The target was the general stress protein CsbD from Flavobacteriaceae.

Target sequence: MENRNKQASELFKVQGDWGKQSKALQEKYPSLTSEDVKFEAGKEADLFKRLETRLEKNRNEVIGILKTTHQACS

Starting antibody Fv, with heavy (H:) and light (L:) chains each numbered sequentially: VH: QVQLVQSGAEVKKPGASVKVSCKAFGYTFTSYNIHWVRQAPGQGLEWVGWINPDSGYTRYAQKFQGRVTMTRDTSISTAYMELSRLRSDDTAVYYCARLNLGLVLSLDSWGQGTMVTVSS VL: DIQMTQSPSSVSASVGDRVTIACQASQYVDYFLNWYQQRPGKAPQLLIYKFSKLYSGVPSRFSGSGSGTDFTLTINSLQPEDFATYYCQQTYGLQRTFGGGTKLEIK

This is the structural model for those sequences.
Amino acid sequence: MENRNKQASELFKVQGDWGKQSKALQEKYPSLTSEDVKFEAGKEADLFKRLETRLEKNRNEVIGILKTTHQACS
Amino acid sequence: QVQLVQSGAEVKKPGASVKVSCKAFGYTFTSYNIHWVRQAPGQGLEWVGWINPDSGYTRYAQKFQGRVTMTRDTSISTAYMELSRLRSDDTAVYYCARLNLGLVLSLDSWGQGTMVTVSS
Amino acid sequence: DIQMTQSPSSVSASVGDRVTIACQASQYVDYFLNWYQQRPGKAPQLLIYKFSKLYSGVPSRFSGSGSGTDFTLTINSLQPEDFATYYCQQTYGLQRTFGGGTKLEIK
Repeated sequence: MENRNKQASELFKVQGDWGKQSKALQEKYPSLTSEDVKFEAGKEADLFKRLETRLEKNRNEVIGILKTTHQACS
Repeated sequence: QVQLVQSGAEVKKPGASVKVSCKAFGYTFTSYNIHWVRQAPGQGLEWVGWINPDSGYTRYAQKFQGRVTMTRDTSISTAYMELSRLRSDDTAVYYCARLNLGLVLSLDSWGQGTMVTVSS
Repeated sequence: DIQMTQSPSSVSASVGDRVTIACQASQYVDYFLNWYQQRPGKAPQLLIYKFSKLYSGVPSRFSGSGSGTDFTLTINSLQPEDFATYYCQQTYGLQRTFGGGTKLEIK
């Protein structure tokens, strides 16, 4: 884990309409299950781990996907 | 046309290392993970691991942890698998394959295979 | 690790026959089950993904079914090009594991 990437990861919070965002994620990534996209406020790390595992991506890539999805759903 | 082209056959002695290459054509190399799968003569398929070519991040099968290294060179759209401390039971055809997230984690394109023979 | 058990290990059949091949996971794998076909001397090719979806270009005589831990590949009206070895693969866990294979031979 790179120092710069770790600090950016630790600051990211899920914002906006998660219902719309999670649906958009599953449409773009059919591998994601409803369980993979479940989210509770304050449990961003658990969401990140499920997405990293399912999508075979690292933490920074997952956060980038989430940022892009939020922007597209705004 | 998606295509994965692998390096040629290798003959090695026990204790040596081998590095197999896999060059991608016809798609954006950094958008799809590359998996490595091997097949010993007359045997089934065995997953070795994957590399994310965008980030360089890897995951290896537990059996190979500590002996396998997967790398890539994005400038030439090429993935590599290096296996060290070779044993005779590492004799196999080694395949690279592209993971398609849109096809629910399936391997939708395979290289032709690279035969690695380990004998004294 | 999730172990995948295929049965039978081999089957002899004639052109025109219907064949079924079973794949059983040691743990729940949801719908993360793929099937590959490997003709002699060739690399494997994707046949079925998401346990039942035909990959592009795969003939409709192939079908997949199952749920959770028990999956089946069915080939109706075998053709000469179908004599090959078939592998299932689970992608639910971190370790992507294959079944041992089922060799389909001409009788």

All structures and binding outcomes described here were computed, and none was measured in an experiment.

The first mutant was H:H35R + H:Y57S. H:His35 had formed a hydrogen bond with target Glu56, and H:Tyr57 had rested against target Asn58. Predicted affinity was lower than for the starting design, which remained the baseline. The complex could not be modelled reliably. Arginine may have crowded Glu56, or serine may have given up useful packing, but the two effects could not be separated.

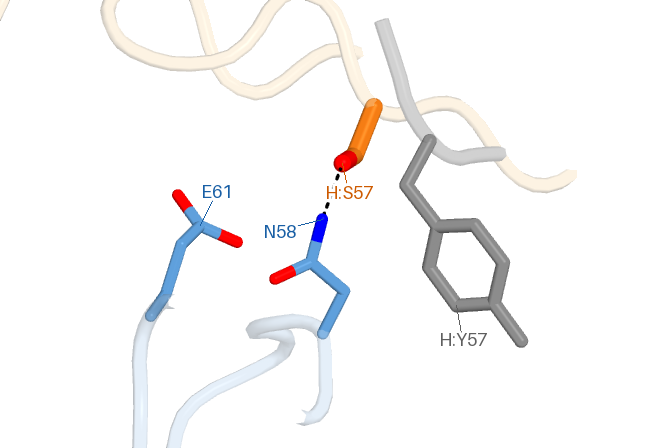
H:Y57S is shown with the old side chain in gray, the new one in orange, and target Asn58 and Glu61 in blue. Only one of the repeated predictions is pictured each time, with dashes for its possible hydrogen bonds; only those that persist from model to model count as bonds in the text.

In H:D54N + H:L105P, the CDR-H2 aspartate had sat near the like charge of target Glu61, while the CDR-H3 leucine had grazed target Ser31 and Arg54. The pair was predicted to be neutral and was not kept. H:Asn54 formed a hydrogen bond with Glu61, but H:Ser55 lost its own, and the proline only brushed Ser31. Gains and losses may have cancelled.

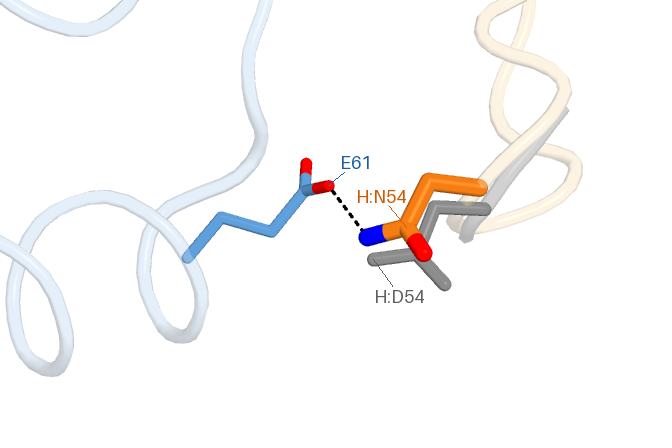
H:D54N is shown beside target Glu61.

H:S55Y replaced the CDR-H2 serine that was hydrogen-bonded to target Glu61. Predicted affinity was essentially unchanged, and the baseline stood. The tyrosine lay against target Asn58 and Glu61, and H:Trp50 gained a hydrogen bond to target Glu56, plausibly compensating for the serine's bond.

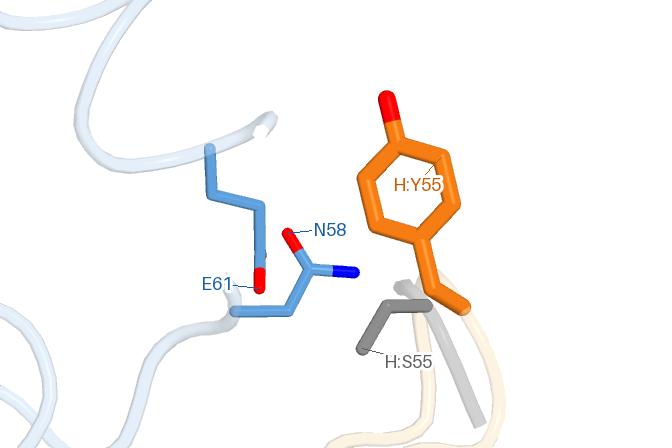
H:S55Y is shown with target Asn58 and Glu61.

H:L101Y put an aromatic ring where a CDR-H3 leucine had packed against target Leu55. The calculation disfavored it and gave no dependable binding geometry. Tyrosine was possibly too bulky for the space.

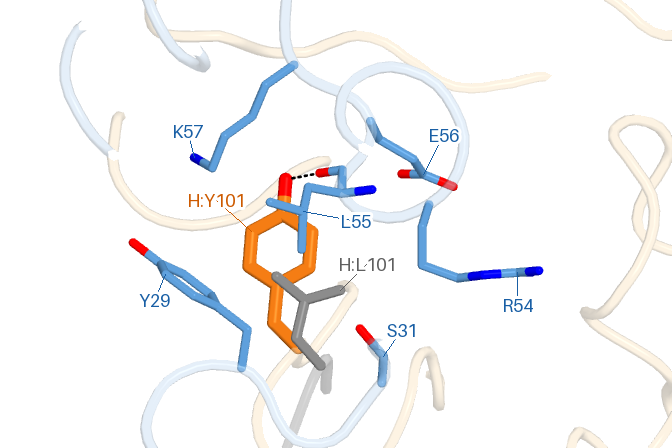
H:L101Y is shown among target Tyr29, Ser31 and Arg54 through Lys57.

L:L94T altered the CDR-L3 leucine that lay against target Thr53. Predicted affinity was higher, and this mutant became the baseline. The smaller, more polar threonine made only glancing contact with Thr53, so the contacts did not explain the gain.

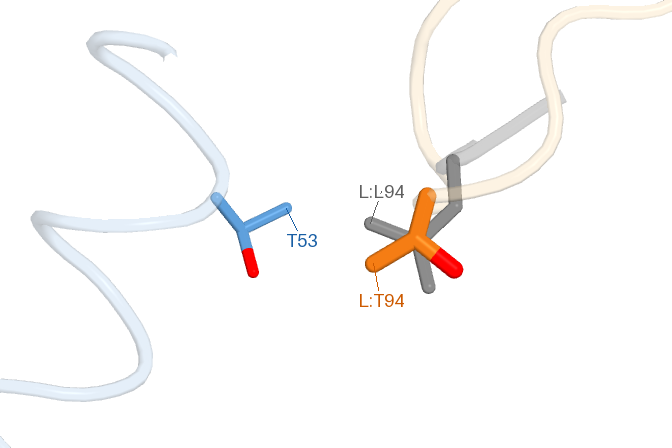
L:L94T is shown next to target Thr53.

H:L101V + L:Y31I changed the leucine on target Leu55 and the CDR-L1 tyrosine on target Thr33. The combination was predicted to be neutral and was set aside. Isoleucine preserved the Thr33 contact, whereas valine only skimmed target Ser31, Arg54 and Leu55. H:Leu105 settled against Arg54, perhaps making up for the shorter side chain.

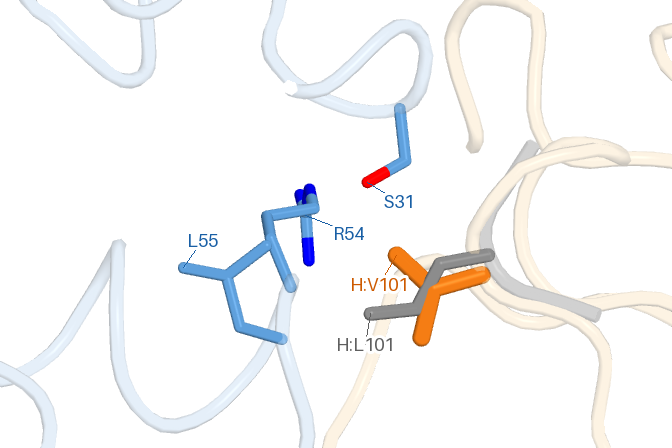
H:L101V is shown with target Ser31, Arg54 and Leu55.

H:L101S exchanged the same leucine, the partner of target Leu55, for a small polar residue. This replacement was predicted to be deleterious. Serine scarcely reached target Ser31, and L:Arg96 now lay near the like charge of target Arg54. Loss of nonpolar contact with Leu55 was the likely cost.

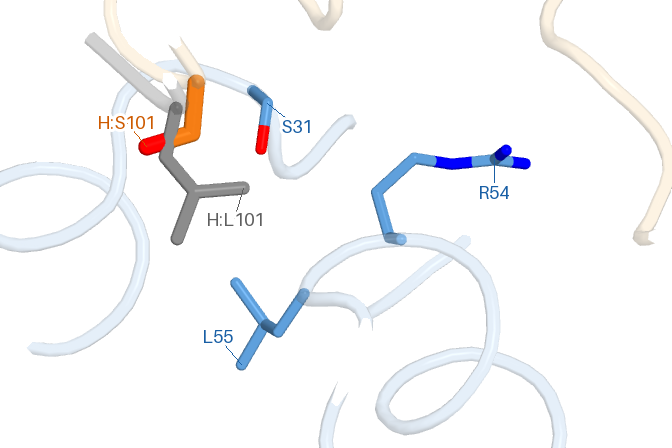
H:L101S is shown with target Ser31, Arg54 and Leu55.

H:V104H + H:S106A changed two CDR-H3 residues: a valine that leaned on target Ser31 and a serine with no persistent target contact. The calculation favored the pair, which joined L:L94T in the baseline. Histidine covered target Pro30 and Ser31 and hydrogen-bonded to the Pro30 backbone, while alanine made no lasting contact. H:His35 also gained packing against target Glu56, and H:Leu105 against target Arg54, although L:Arg96 came near that arginine's charge. The longer reach of histidine was a plausible cause, but neither replacement was tested alone.

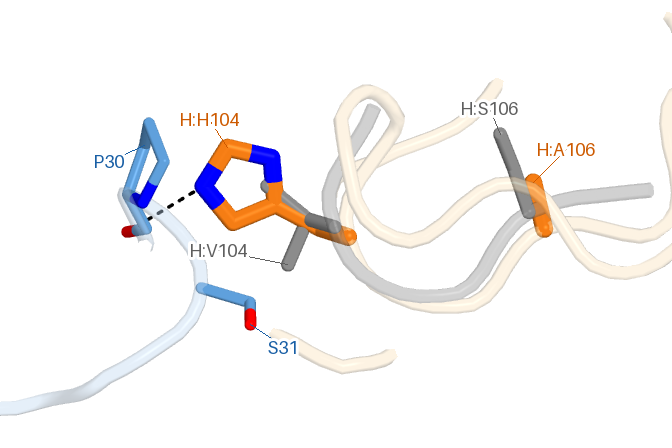
H:V104H + H:S106A is shown with target Pro30 and Ser31.

H:H35K + L:F32K introduced two lysines. The histidine had bonded to and packed against target Glu56, and the CDR-L1 phenylalanine had spanned target Ser31, Thr33 and Arg54. Predicted affinity was much lower, and no trustworthy pose emerged. Lysine may have fitted poorly at Glu56, or the swap of an aromatic face for a positive charge beside Arg54 may have been responsible.

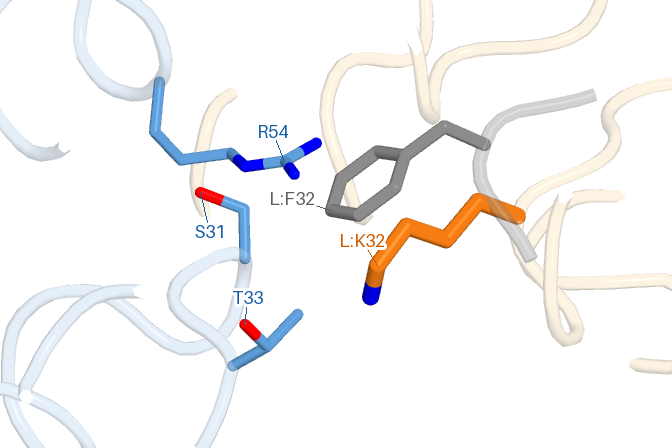
L:F32K is shown with target Ser31, Thr33 and Arg54.

H:S55Y was then made on the current baseline, where the serine only lightly touched target Asn58 and Glu61. Here it was predicted to be deleterious. Tyrosine packed against Glu61, and H:His104 lost its hydrogen bond to the target Pro30 backbone, which may have contributed. The same replacement had been neutral earlier, so its effect appeared to depend on the rest of the binder.

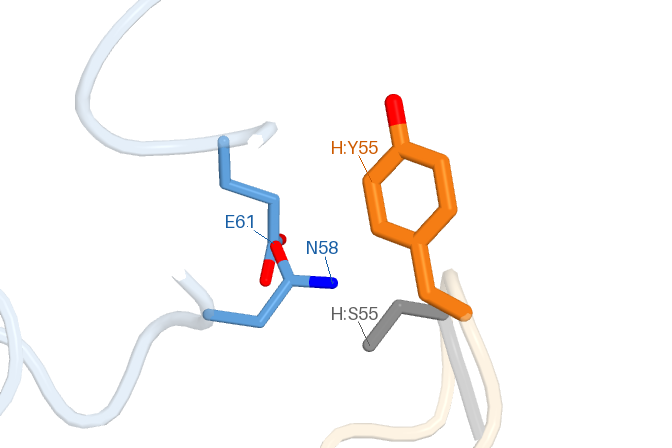
H:S55Y is shown beside target Asn58 and Glu61.

L:F32E placed an acid where the phenylalanine had covered target Ser31, Thr33 and Arg54. It was strongly disfavored by the calculation. Glutamate packed against Arg54 and formed a salt bridge with it, but gave up Ser31 and Thr33. The backbone hydrogen bond to Arg54 also passed from L:Tyr92 to L:Thr91. A charge pair apparently could not substitute for the ring's broad surface.

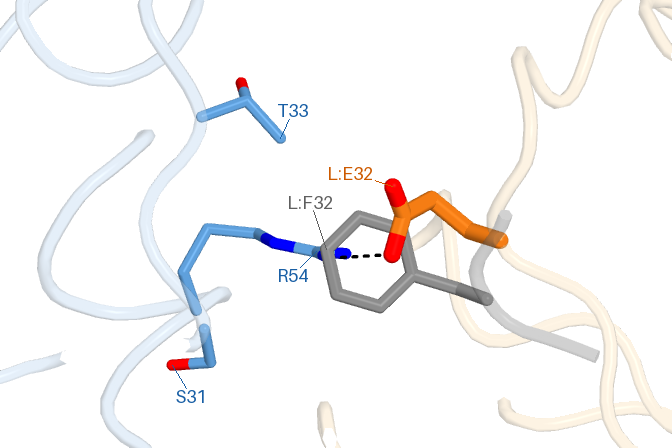
L:F32E is shown with target Ser31, Thr33 and Arg54.

L:F32D put a shorter acid in place of that ring, facing the same target residues. Predicted affinity was again much lower. Aspartate formed the salt bridge to target Arg54 without the packing, and the same backbone bond switched partners. Hydrogen bonds from H:Asn52 to target Glu61 and from H:His104 to target Pro30 disappeared. Since mutants of either charge fared badly, loss of the aromatic ring was the likeliest common cause.

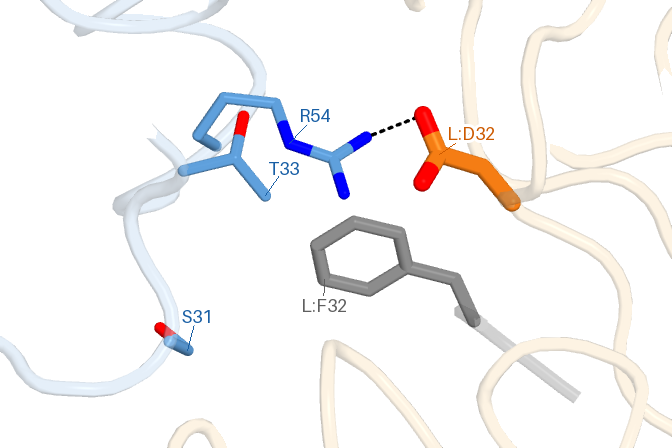
L:F32D is shown with target Ser31, Thr33 and Arg54.

L:R96E reversed a charge in CDR-L3. The arginine had packed against target Glu56, formed a salt bridge with it and hydrogen-bonded to the target Thr53 backbone, while lying near target Arg54. The reversal was predicted to be severely deleterious, and the binder could not be placed with confidence. Repulsion from Glu56 probably outweighed any attraction to Arg54.

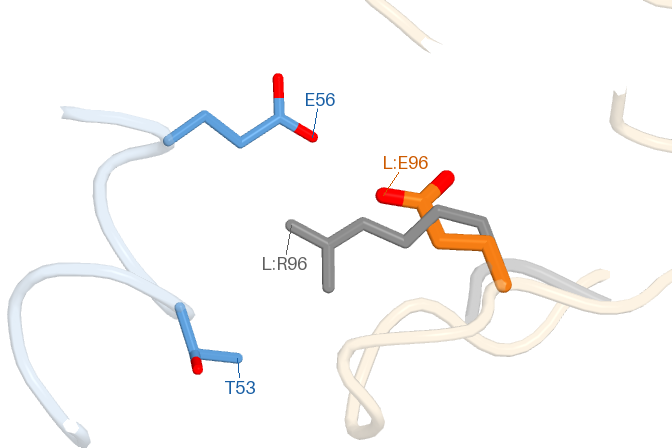
L:R96E is overlaid on the baseline pose with target Thr53 and Glu56.

H:N52D changed a CDR-H2 asparagine that had hydrogen-bonded to the target's Glu56 backbone and to its Glu61. The calculation was indifferent, and asparagine was retained. Aspartate lost both bonds and gained a salt bridge to target Lys57, a benefit probably also offset by the nearby negative charge of Glu61.

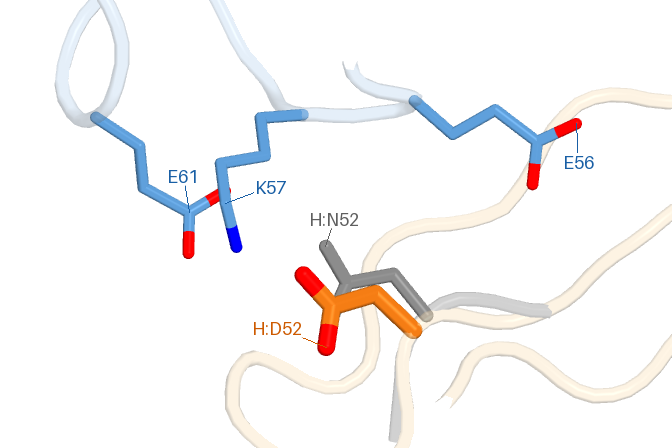
H:N52D is shown with target Glu56, Lys57 and Glu61.

H:N33Y replaced the CDR-H1 asparagine that hydrogen-bonded to both the backbone and side chain of target Glu56. Predicted affinity was far lower, with no well-defined complex. The large ring may not have fitted among the residues surrounding that glutamate.

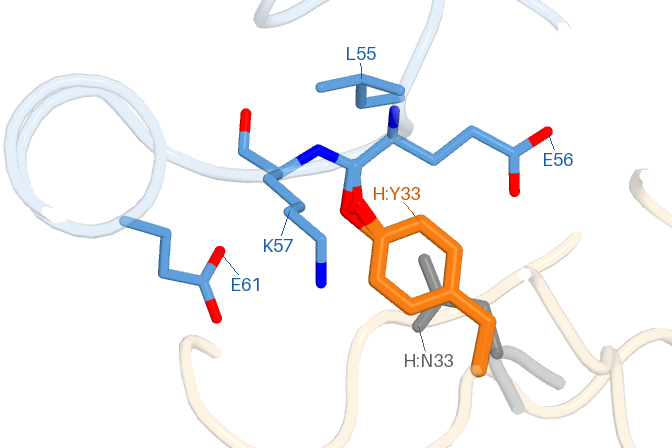
H:N33Y is shown with target Leu55, Glu56, Lys57 and Glu61.

H:L101G removed the side chain that rested on target Leu55. The calculation disfavored it heavily. The binder shifted, glycine just grazed target Ser31, and H:His35 lost its packing against target Glu56, although H:Leu105 gained contact with Ser31. Together with the tyrosine, valine and serine mutants, this suggested that a medium-sized aliphatic group helped to seat the loop.

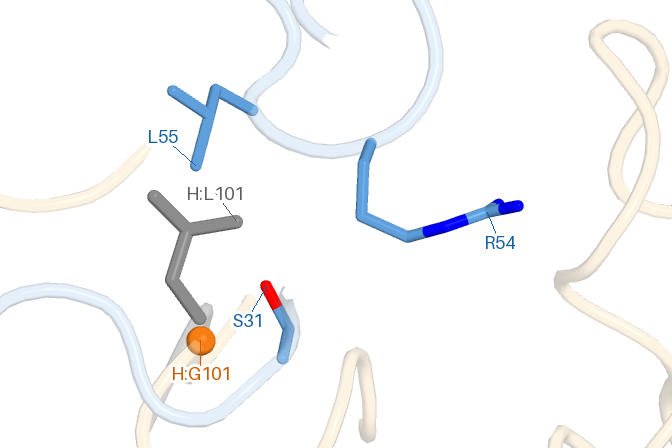
H:L101G is shown with target Ser31, Arg54 and Leu55.

H:N33T put a small branched residue in place of the asparagine that held target Glu56 by backbone and side chain. It was predicted to be beneficial and entered the baseline. Threonine kept a hydrogen bond to the Glu56 side chain and added packing against it. The backbone bond was lost, as were the H:His35 packing and the bond from H:Asn52 to target Glu61. A compact hydroxyl and methyl pair may have fitted Glu56 well enough to outweigh those losses.

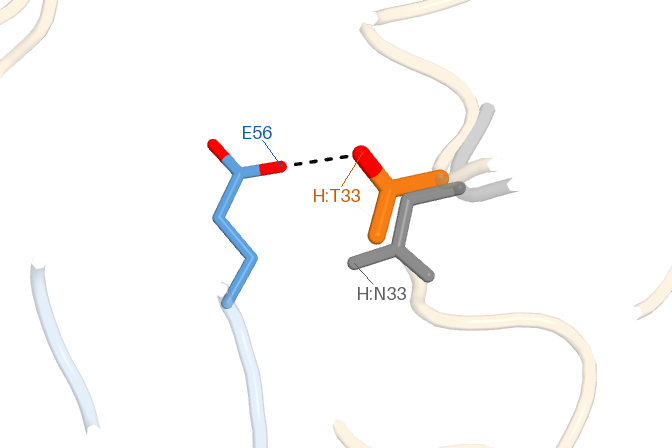
H:N33T is shown beside target Glu56.

H:T33K + H:W50K substituted lysines for two residues that each hydrogen-bonded to and packed against target Glu56. Predicted affinity was much lower, and the binding geometry was left uncertain. Despite their complementary charge, flexible lysines probably could not reproduce the shaped site formed by threonine and tryptophan.

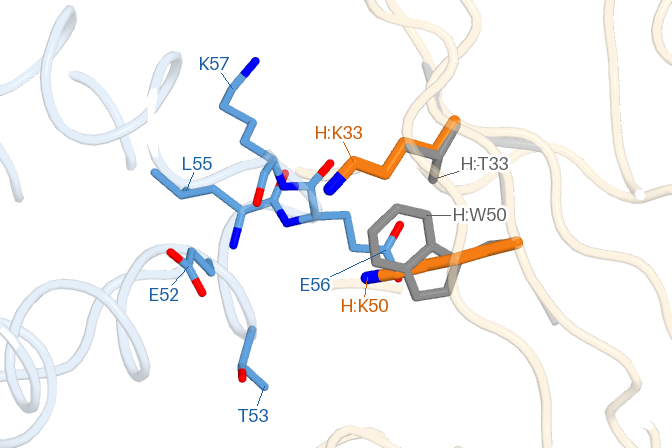
H:T33K + H:W50K is overlaid on the baseline pose with target Glu52, Thr53, Leu55, Glu56 and Lys57.

The best design overall carried H:N33T + H:V104H + H:S106A + L:L94T. Its predicted affinity was much higher than that of the starting Fv, and its interface was modelled with confidence.

Final sequence: VH: QVQLVQSGAEVKKPGASVKVSCKAFGYTFTSYTIHWVRQAPGQGLEWVGWINPDSGYTRYAQKFQGRVTMTRDTSISTAYMELSRLRSDDTAVYYCARLNLGLHLALDSWGQGTMVTVSS VL: DIQMTQSPSSVSASVGDRVTIACQASQYVDYFLNWYQQRPGKAPQLLIYKFSKLYSGVPSRFSGSGSGTDFTLTINSLQPEDFATYYCQQTYGTQRTFGGGTKLEIK

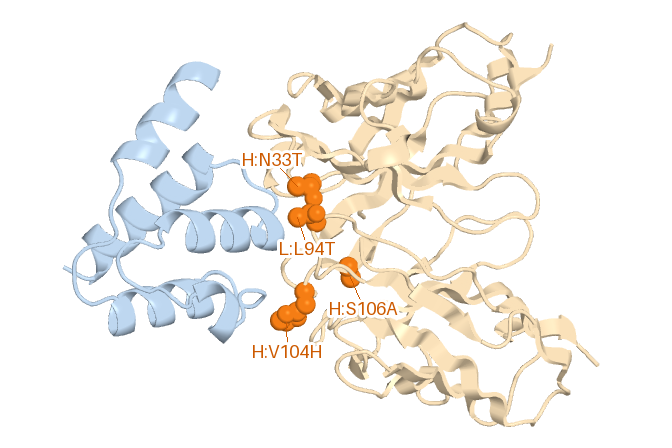
The final complex is shown with the target in pale blue, the binder in pale orange, and side chains that differ from the start as orange spheres.

Taken together, the predictions favored a binder that enclosed target Glu56 with a small hydrogen-bonding residue at H:33, the rings of H:His35 and H:Trp50, packing from H:Leu99 and the positive charge of L:Arg96. They also favored a medium aliphatic side chain at H:101 against target Leu55, and an aromatic ring at L:32 across target Ser31, Thr33 and Arg54. Threonine was preferred to leucine at L:94, beside target Thr53, and histidine at H:104, over target Pro30 and Ser31, was favored in combination with H:Ala106. Replacements around target Glu61 brought no predicted gain. The changes to avoid, by the calculation, were bulky residues or added lysines and arginines around Glu56, charge reversal at L:96, aromatic or very small residues at H:101, and a charge at L:32, even one that formed a salt bridge.